# Side-chain substitutions in a nanobody against a STAS domain

Target, a STAS domain-containing protein from Acidobacteriota: MLTIGKRFEEAGAVTLSLAGKFSGGCIGELRRAIDAARRKHQQVVIDLGEVTLIDRPCLQFLADQIRRDIKLVNCPEYIQPWICRESSG

Starting nanobody (VHH): QVQLQESGGGLVQAGDSLRLSCAASGRTDGILGMGWFRQAPGKEREFVAASAYSLHYADSVKGRFTISRNNAKNTVYLQMNSLKPEDTAVYYCVAPEALTPKPYSDESIYDYWGQGTQVTVSS

Predicted structure:
Amino acid sequence: MLTIGKRFEEAGAVTLSLAGKFSGGCIGELRRAIDAARRKHQQVVIDLGEVTLIDRPCLQFLADQIRRDIKLVNCPEYIQPWICRESSG
Amino acid sequence: QVQLQESGGGLVQAGDSLRLSCAASGRTDGILGMGWFRQAPGKEREFVAASAYSLHYADSVKGRFTISRNNAKNTVYLQMNSLKPEDTAVYYCVAPEALTPKPYSDESIYDYWGQGTQVTVSS
Repeated sequence: MLTIGKRFEEAGAVTLSLAGKFSGGCIGELRRAIDAARRKHQQVVIDLGEVTLIDRPCLQFLADQIRRDIKLVNCPEYIQPWICRESSG
Repeated sequence: QVQLQESGGGLVQAGDSLRLSCAASGRTDGILGMGWFRQAPGKEREFVAASAYSLHYADSVKGRFTISRNNAKNTVYLQMNSLKPEDTAVYYCVAPEALTPKPYSDESIYDYWGQGTQVTVSS
């Protein structure tokens, strides 16, 4: 189960904090939160610090978002090298 | 829905080499790594090796065993050199569904297990 928290930052950015299991069924909810922030012209930052599980579809989704100017913060060591691999494709 | 099929087990003499193979079939596009556990008679299962982003080995096999992977065939190999009677065990191929912060030596992260292949090393 994934929980998405929202935190408004200075300079018009919003941080989406992910906690728990980030699996393929969660992509739709996260995409909607990203799209809503973009309609308000907010820079989106995704905080991965409390993610405890991630599958390959979600890795691919994050890699695609990096290509679309989304920043990731607090990426756990067990995820970080896989994000680099997926984003180079 | 991933199926793992081991092969290559058998009876060998101490000091010999043996190569195990494990082929994954089914919905393999989500596999992020493959590895091996083993269980000797009367002992708990123990981690042997895993091939994921990087290679991981149990201390007892470092320098003697090499794990490798052919991604085009969805197959992992375990080259076992300088075999000892203590390596006698059933060897299980394993694969996780996802990434977690637990170490690769933790058997709880592996969702898929093969049926096992027997390796017997006689002195």

The site on the target combines loop residues Thr52, Leu53, Ile54, Asp55 and Tyr78 with helix residues Arg56, Leu59, Ile79, Pro81, Trp82 and Arg85. Numbering runs sequentially along each chain, not by an antibody scheme. Every structure and change in binding here is computed, not measured.

In the starting model, the nanobody's CDR3 residue Leu99 makes a backbone-to-backbone hydrogen bond with target Ile54 and nestles among Ile54, Leu59, Tyr78 and Trp82. Its neighbours Ala98, Thr100 and Pro101 lie along the target's loops. CDR1 meets target Arg56, and Tyr53 of CDR2 rests on target Pro81 and Trp82.

All substitutions are in the nanobody. Each trial builds on, and is compared with, the best design so far, called the reference.

## Trial 1: Glu97→His, Leu99→Trp, Thr100→Tyr

This variant is predicted to perform far worse than the reference, and no reliable pose emerges. In the reference, these CDR3 positions graze target Asp55, fill the hydrophobic patch and touch target Leu53, respectively. Two adjacent large rings may crowd the loop, but the three effects cannot be separated.

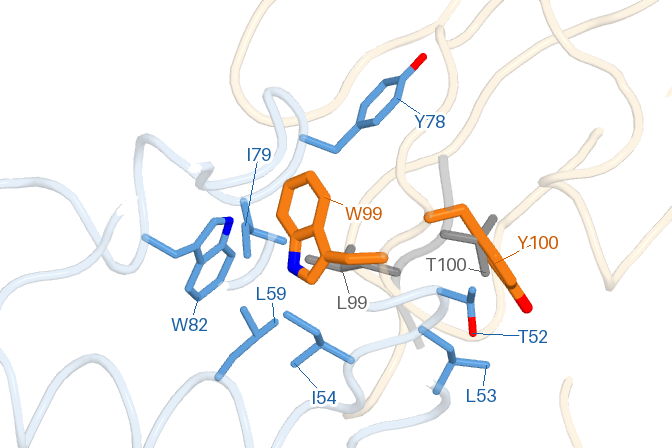
Leu99→Trp and Thr100→Tyr near target Leu53, Ile54, Tyr78 and Trp82, with old side chains gray, new ones orange and target residues blue. Throughout, dashed lines are the polar contacts of just the one model drawn; the description keeps to bonds found in a majority of the models.

## Trial 2: Leu99→Arg

The prediction is a large affinity loss, with no dependable placement on the target. Arginine brings a charge where leucine sits among nonpolar and aromatic side chains, and burying it there is probably costly.

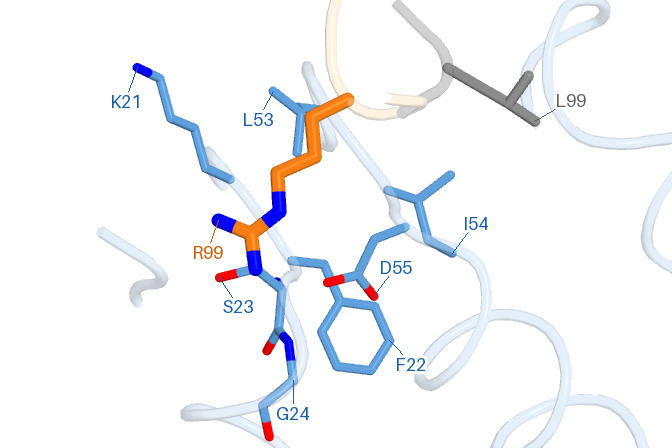
Leu99→Arg, with the variant laid onto the earlier design's pose, shown with target Phe22, Leu53, Ile54 and Asp55.

## Trial 3: Tyr53→Phe, Glu97→Val, Pro101→Glu

The modelled complex binds far more tightly, and this variant becomes the reference. Phe53 keeps tyrosine's contacts with target Pro81 and Trp82 and adds Arg85. Val97 brushes target Asp55 and Arg56, where glutamate grazed only Asp55. Glu101 retains proline's contact with target Tyr78 but loses Thr52.

Removing a negative charge beside Asp55 could help, as could the wider contact at position 53, but no single substitution can take the credit.

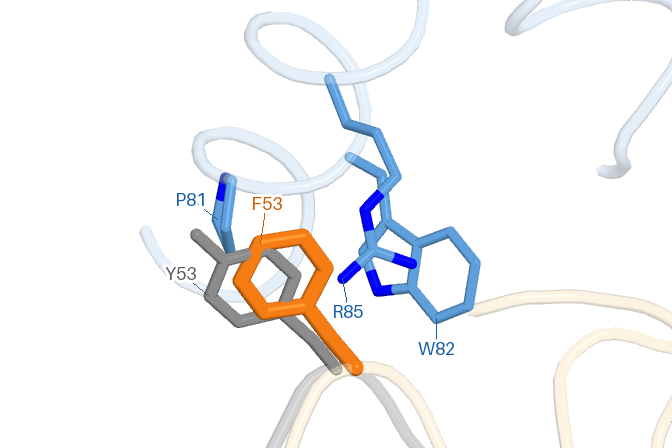
Tyr53→Phe beside target Pro81, Trp82 and Arg85.

## Trial 4: Leu99→Met

The predicted outcome is a large loss of affinity, and the pose becomes uncertain. Methionine is hydrophobic and close to leucine in size, but unbranched and more flexible. The patch between target Ile54, Leu59, Tyr78 and Trp82 therefore seems to select for shape as well as hydrophobicity.

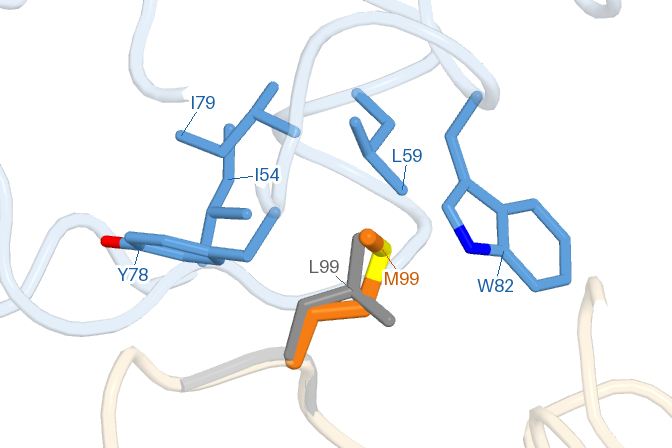
Leu99→Met among target Ile54, Leu59, Tyr78, Ile79 and Trp82.

## Trial 5: Leu32→Tyr

Against the target, this CDR1 variant is expected to do far worse than the reference. Tyrosine keeps leucine's contacts with target Arg56 and Trp82 and adds Asp55 and Leu59. Nanobody Glu101 also gains packing and a backbone hydrogen bond with target Thr52.

However, nanobody Leu99 loses touch with target Leu59. The larger ring may disturb how CDR3 sits, though the contacts alone do not explain so large a drop.

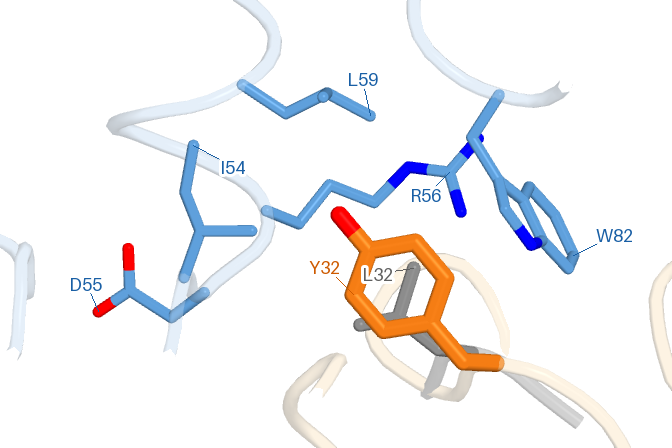
Leu32→Tyr near target Asp55, Arg56, Leu59 and Trp82.

## Trial 6: Glu101→Tyr

Computed affinity falls sharply, and no credible complex is found. Glutamate lies against target Tyr78. A tyrosine could in principle stack there, but the result suggests that this part of CDR3 accommodates the ring poorly.

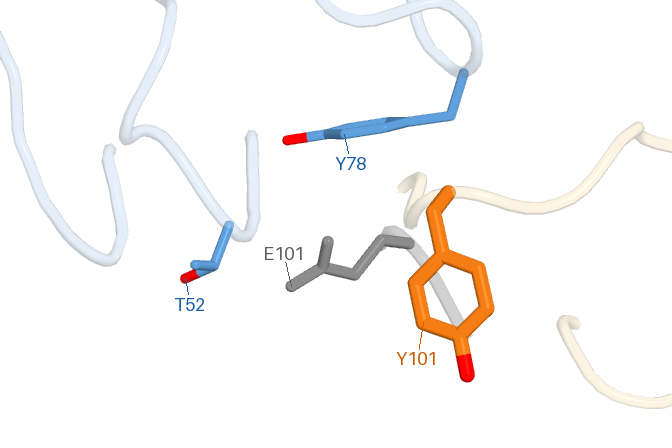
Glu101→Tyr beside target Thr52 and Tyr78.

## Trial 7: Asp29→Glu, Ile31→Leu, Leu99→Pro

This complex is predicted to bind far less tightly, without a settled pose. In the reference, Asp29 and Ile31 each make a hydrogen bond involving backbone with target Arg56. Proline lacks an amide hydrogen and restricts the chain, so it could disrupt position 99's pairing with target Ile54. The CDR1 changes may also contribute.

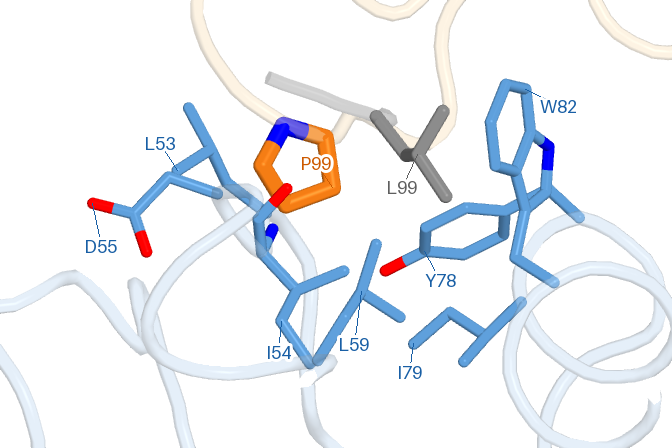
Leu99→Pro, with the variant laid onto the earlier design's pose, near target Ile54, Leu59, Tyr78 and Trp82.

## Trial 8: Phe53→Trp, Leu99→Tyr, Thr100→Lys

The model gives a large loss of affinity and no trustworthy pose. All three side chains grow, and all occupy contact positions: Phe53 on the target's Pro81–Arg85 stretch, Leu99 in the hydrophobic patch and Thr100 on target Leu53. Replacing Leu99 is a plausible cause, given the single substitutions there, but it is not isolated.

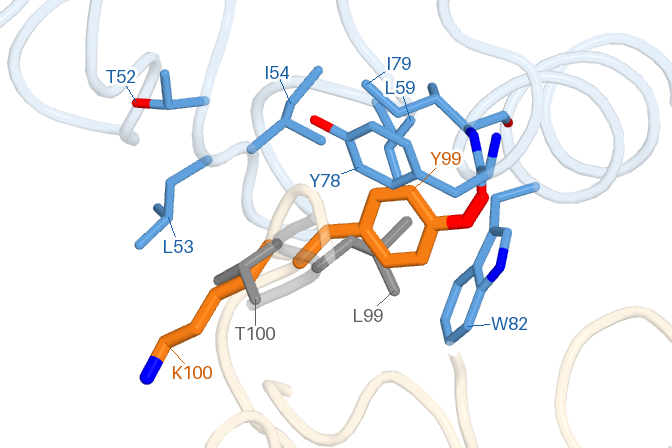
Leu99→Tyr and Thr100→Lys near target Leu53, Ile54, Tyr78 and Trp82.

## Trial 9: Ala98→Asp, Leu99→Val, Thr100→Pro

Predicted performance is far below the reference, and the nanobody cannot be placed with confidence. Ala98 touches target Leu53 and Asp55, so aspartate could introduce charge repulsion. Valine has less reach than leucine, and proline constrains the backbone next to the hydrogen bond with target Ile54. Any of these could matter.

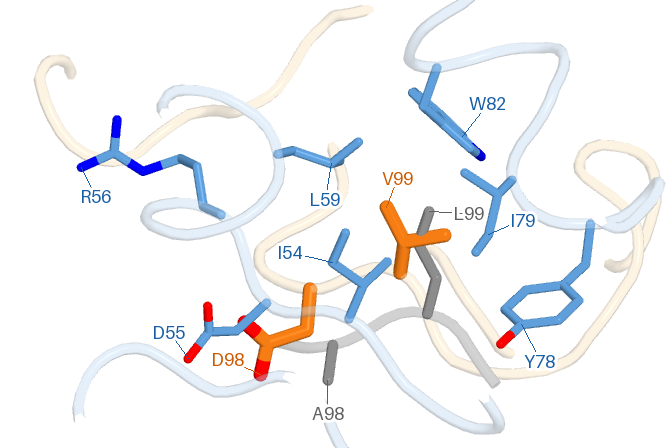
Leu99→Val and Ala98→Asp near target Ile54, Asp55, Leu59 and Trp82.

## Trial 10: Pro96→Leu

This substitution brings a predicted affinity gain, and the variant becomes the reference. Neither residue at this CDR3 position makes steady contact with the target, but nanobody Phe53 gains a backbone hydrogen bond to target Arg85. The effect is presumably indirect: releasing proline's constraint may let the loops settle differently.

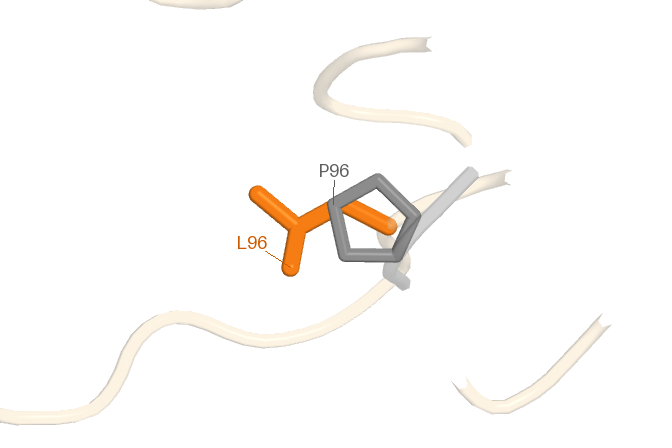
Pro96→Leu, with no target residue close enough to be drawn.

## Trial 11: His56→Val

The modelled complex binds about as tightly as the reference, which is kept. Neither histidine nor valine at this CDR2 position consistently reaches the target, which fits the neutral result.

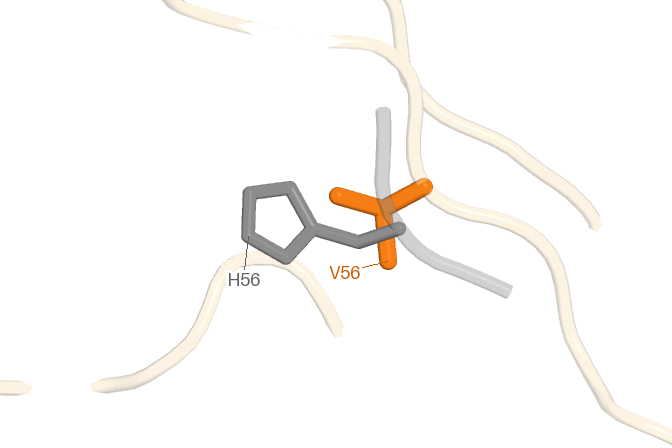
His56→Val, with no target residue near enough to show.

## Trial 12: Phe53→Trp

The predicted outcome is a loss of affinity. Tryptophan still rests on target Pro81 and Trp82, but gives up both the packing and the backbone hydrogen bond with Arg85. Nanobody Leu32 picks up target Leu59. The bulkier ring may simply fit less well against this helix.

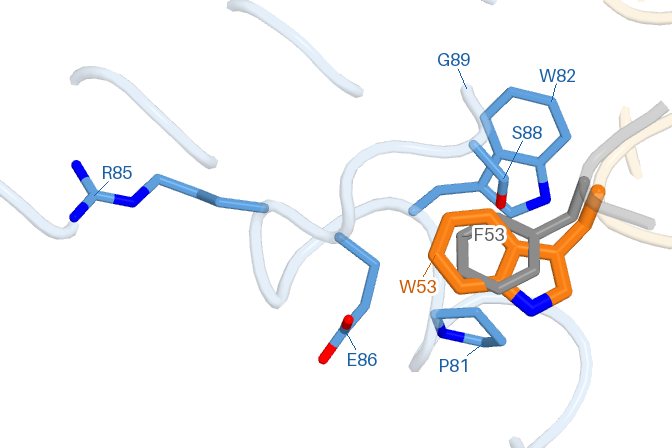
Phe53→Trp near target Pro81, Trp82, Arg85 and Glu86.

## Trial 13: Ile31→Pro, Leu32→His, Thr100→Ile

This variant is computed to perform far worse than the reference, with no convincing pose. Proline could distort the backbone where Ile31 bonds to target Arg56, while histidine puts a polar ring where Leu32 meets target Arg56 and Trp82. The effect of isoleucine beside target Leu53 cannot be read separately.

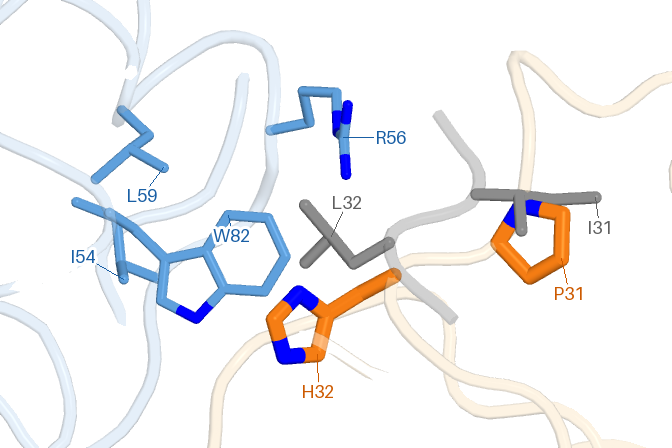
Leu32→His and Ile31→Pro near target Ile54, Arg56, Leu59 and Trp82.

## Trial 14: Ala52→Phe

Predicted affinity drops steeply. The small CDR2 alanine sits against target Trp82, whereas phenylalanine only skims it, and neighbouring Phe53 loses its backbone hydrogen bond to target Arg85. The ring probably lacks room and shifts CDR2.

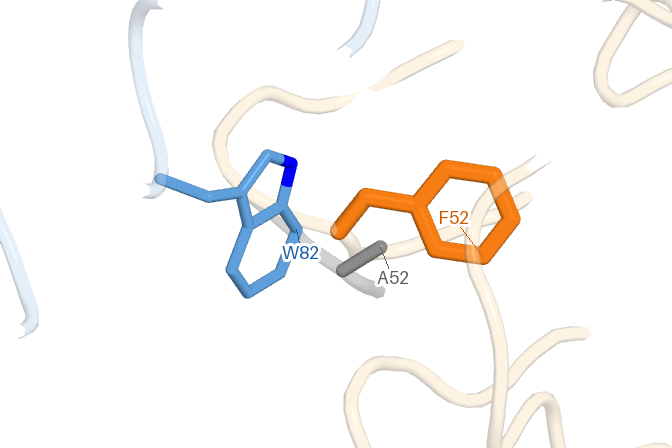
Ala52→Phe beside target Trp82.

## Trial 15: Ala52→Gly, Leu55→Pro, Glu101→Pro

The complex is expected to bind less tightly than the reference. Without alanine's methyl group, position 52 hardly reaches target Trp82. Position 55 has no steady contact before or after. Pro101 keeps target Tyr78 and regains Thr52, and nanobody Leu32 adds target Leu59. Weaker packing on Trp82 could explain the loss, but so could either proline.

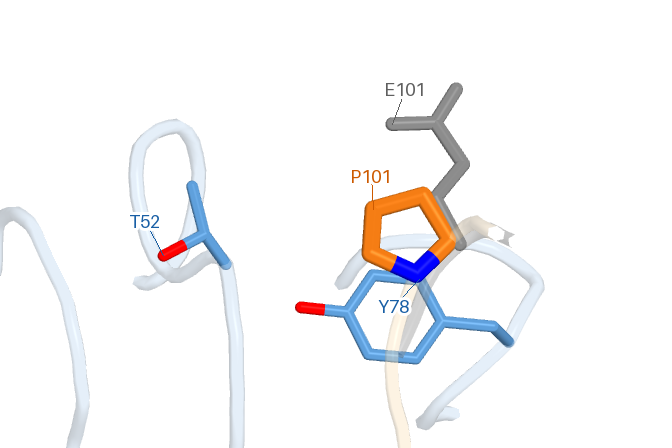
Glu101→Pro beside target Thr52 and Tyr78.

## Trial 16: Gly30→Ala, Glu101→Leu, Tyr104→Arg

The calculation indicates a large loss of affinity and leaves the pose unresolved. In the reference, Gly30 lightly touches target Arg56, Glu101 lies on target Tyr78 and Tyr104 grazes target Trp82. Loop shape or the shift toward positive charge may be involved, but these contacts do not identify a cause.

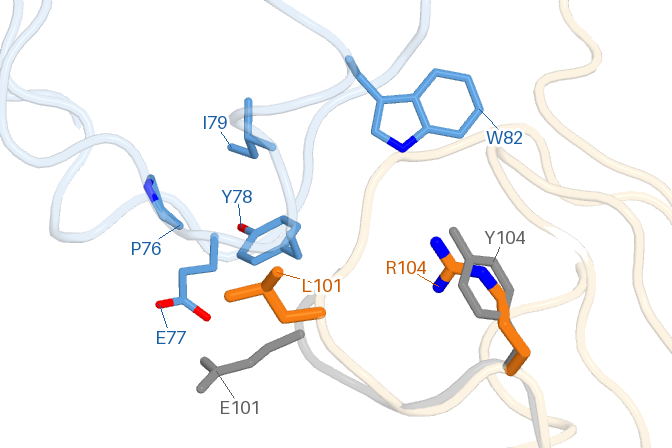
Glu101→Leu and Tyr104→Arg, with the variant laid onto the earlier design's pose, near target Glu77, Tyr78 and Trp82.

## Trial 17: Leu32→Pro, Thr100→Pro, Tyr104→His

Against the target, this variant is predicted to fare far worse, and no reliable arrangement appears. Prolines replace residues that contact target Arg56 and Trp82 (Leu32) and target Leu53 (Thr100), possibly reshaping CDR1 and CDR3 at once. Histidine's role at the glancing contact with Trp82 is unknown.

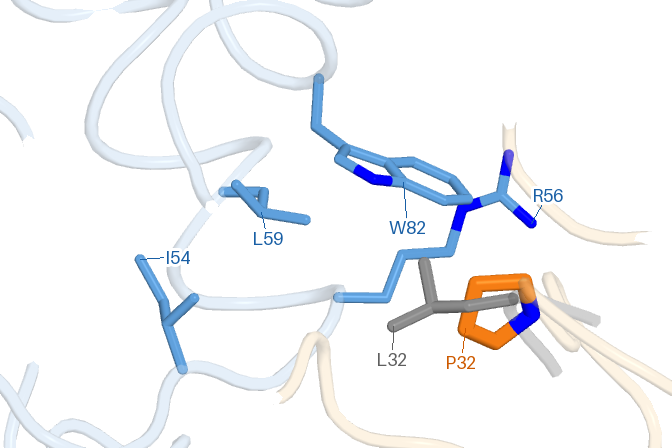
Leu32→Pro, with the variant laid onto the earlier design's pose, near target Arg56, Leu59 and Trp82.

## Trial 18: Phe53→Glu

Predicted affinity is about level with the reference, which stays. Glutamate keeps the contacts with target Pro81 and Trp82 but loses both interactions with Arg85, and no salt bridge appears. Nanobody Tyr104 gains a hydrogen bond to target Trp82, while Leu32 takes over from Leu99 in touching target Leu59.

These shifts may offset one another. Position 53 apparently needs no ring, and losing Arg85 cannot by itself explain the tryptophan result.

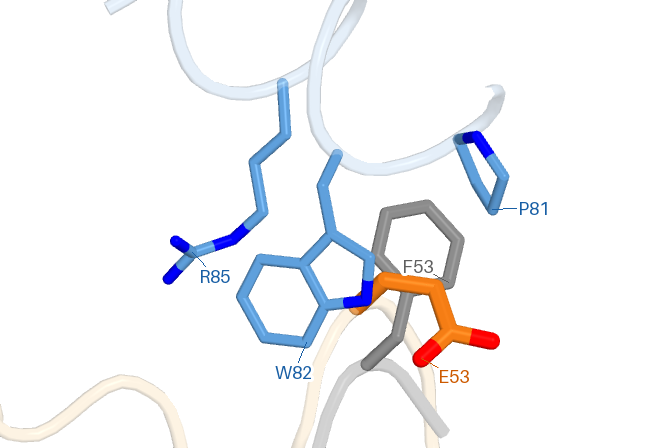
Phe53→Glu beside target Pro81, Trp82 and Arg85.

## The overall best design

The best design is the trial 10 variant, carrying Tyr53→Phe, Pro96→Leu, Glu97→Val and Pro101→Glu. It is predicted to bind far better than the starting nanobody, with a confidently modelled interface.

Its sequence: QVQLQESGGGLVQAGDSLRLSCAASGRTDGILGMGWFRQAPGKEREFVAASAFSLHYADSVKGRFTISRNNAKNTVYLQMNSLKPEDTAVYYCVALVALTEKPYSDESIYDYWGQGTQVTVSS

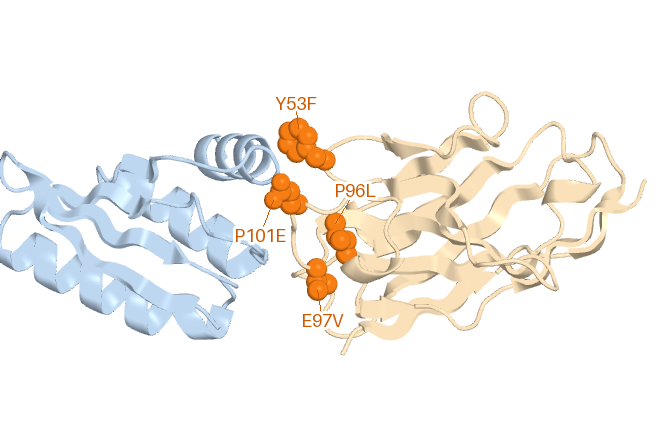
The whole final complex, with the target pale blue, the nanobody pale orange and the side chains that differ from the start as orange spheres.

## What this target wants from a binder

The predictions favor leucine at nanobody position 99, paired through its backbone with target Ile54 and surrounded by Leu59, Tyr78 and Trp82. Every variant replacing it fares far worse, even with methionine alone. Around it, the favored design keeps small Ala98 and Thr100 against target Leu53, though neither is tested alone, and Glu101 against target Tyr78. Leucine is preferred to proline at 96, while Val97 is supported only as part of a group.

In CDR1, the models favor Leu32 against target Arg56 and Trp82, and retain Ile31's backbone bond to Arg56. In CDR2, they favor a small alanine at 52 against Trp82, with phenylalanine or glutamate doing comparably at 53.

The predictions argue against aromatic bulk at nanobody positions 32, 52 and 101, tryptophan at 53, and any of the tried replacements for Leu99.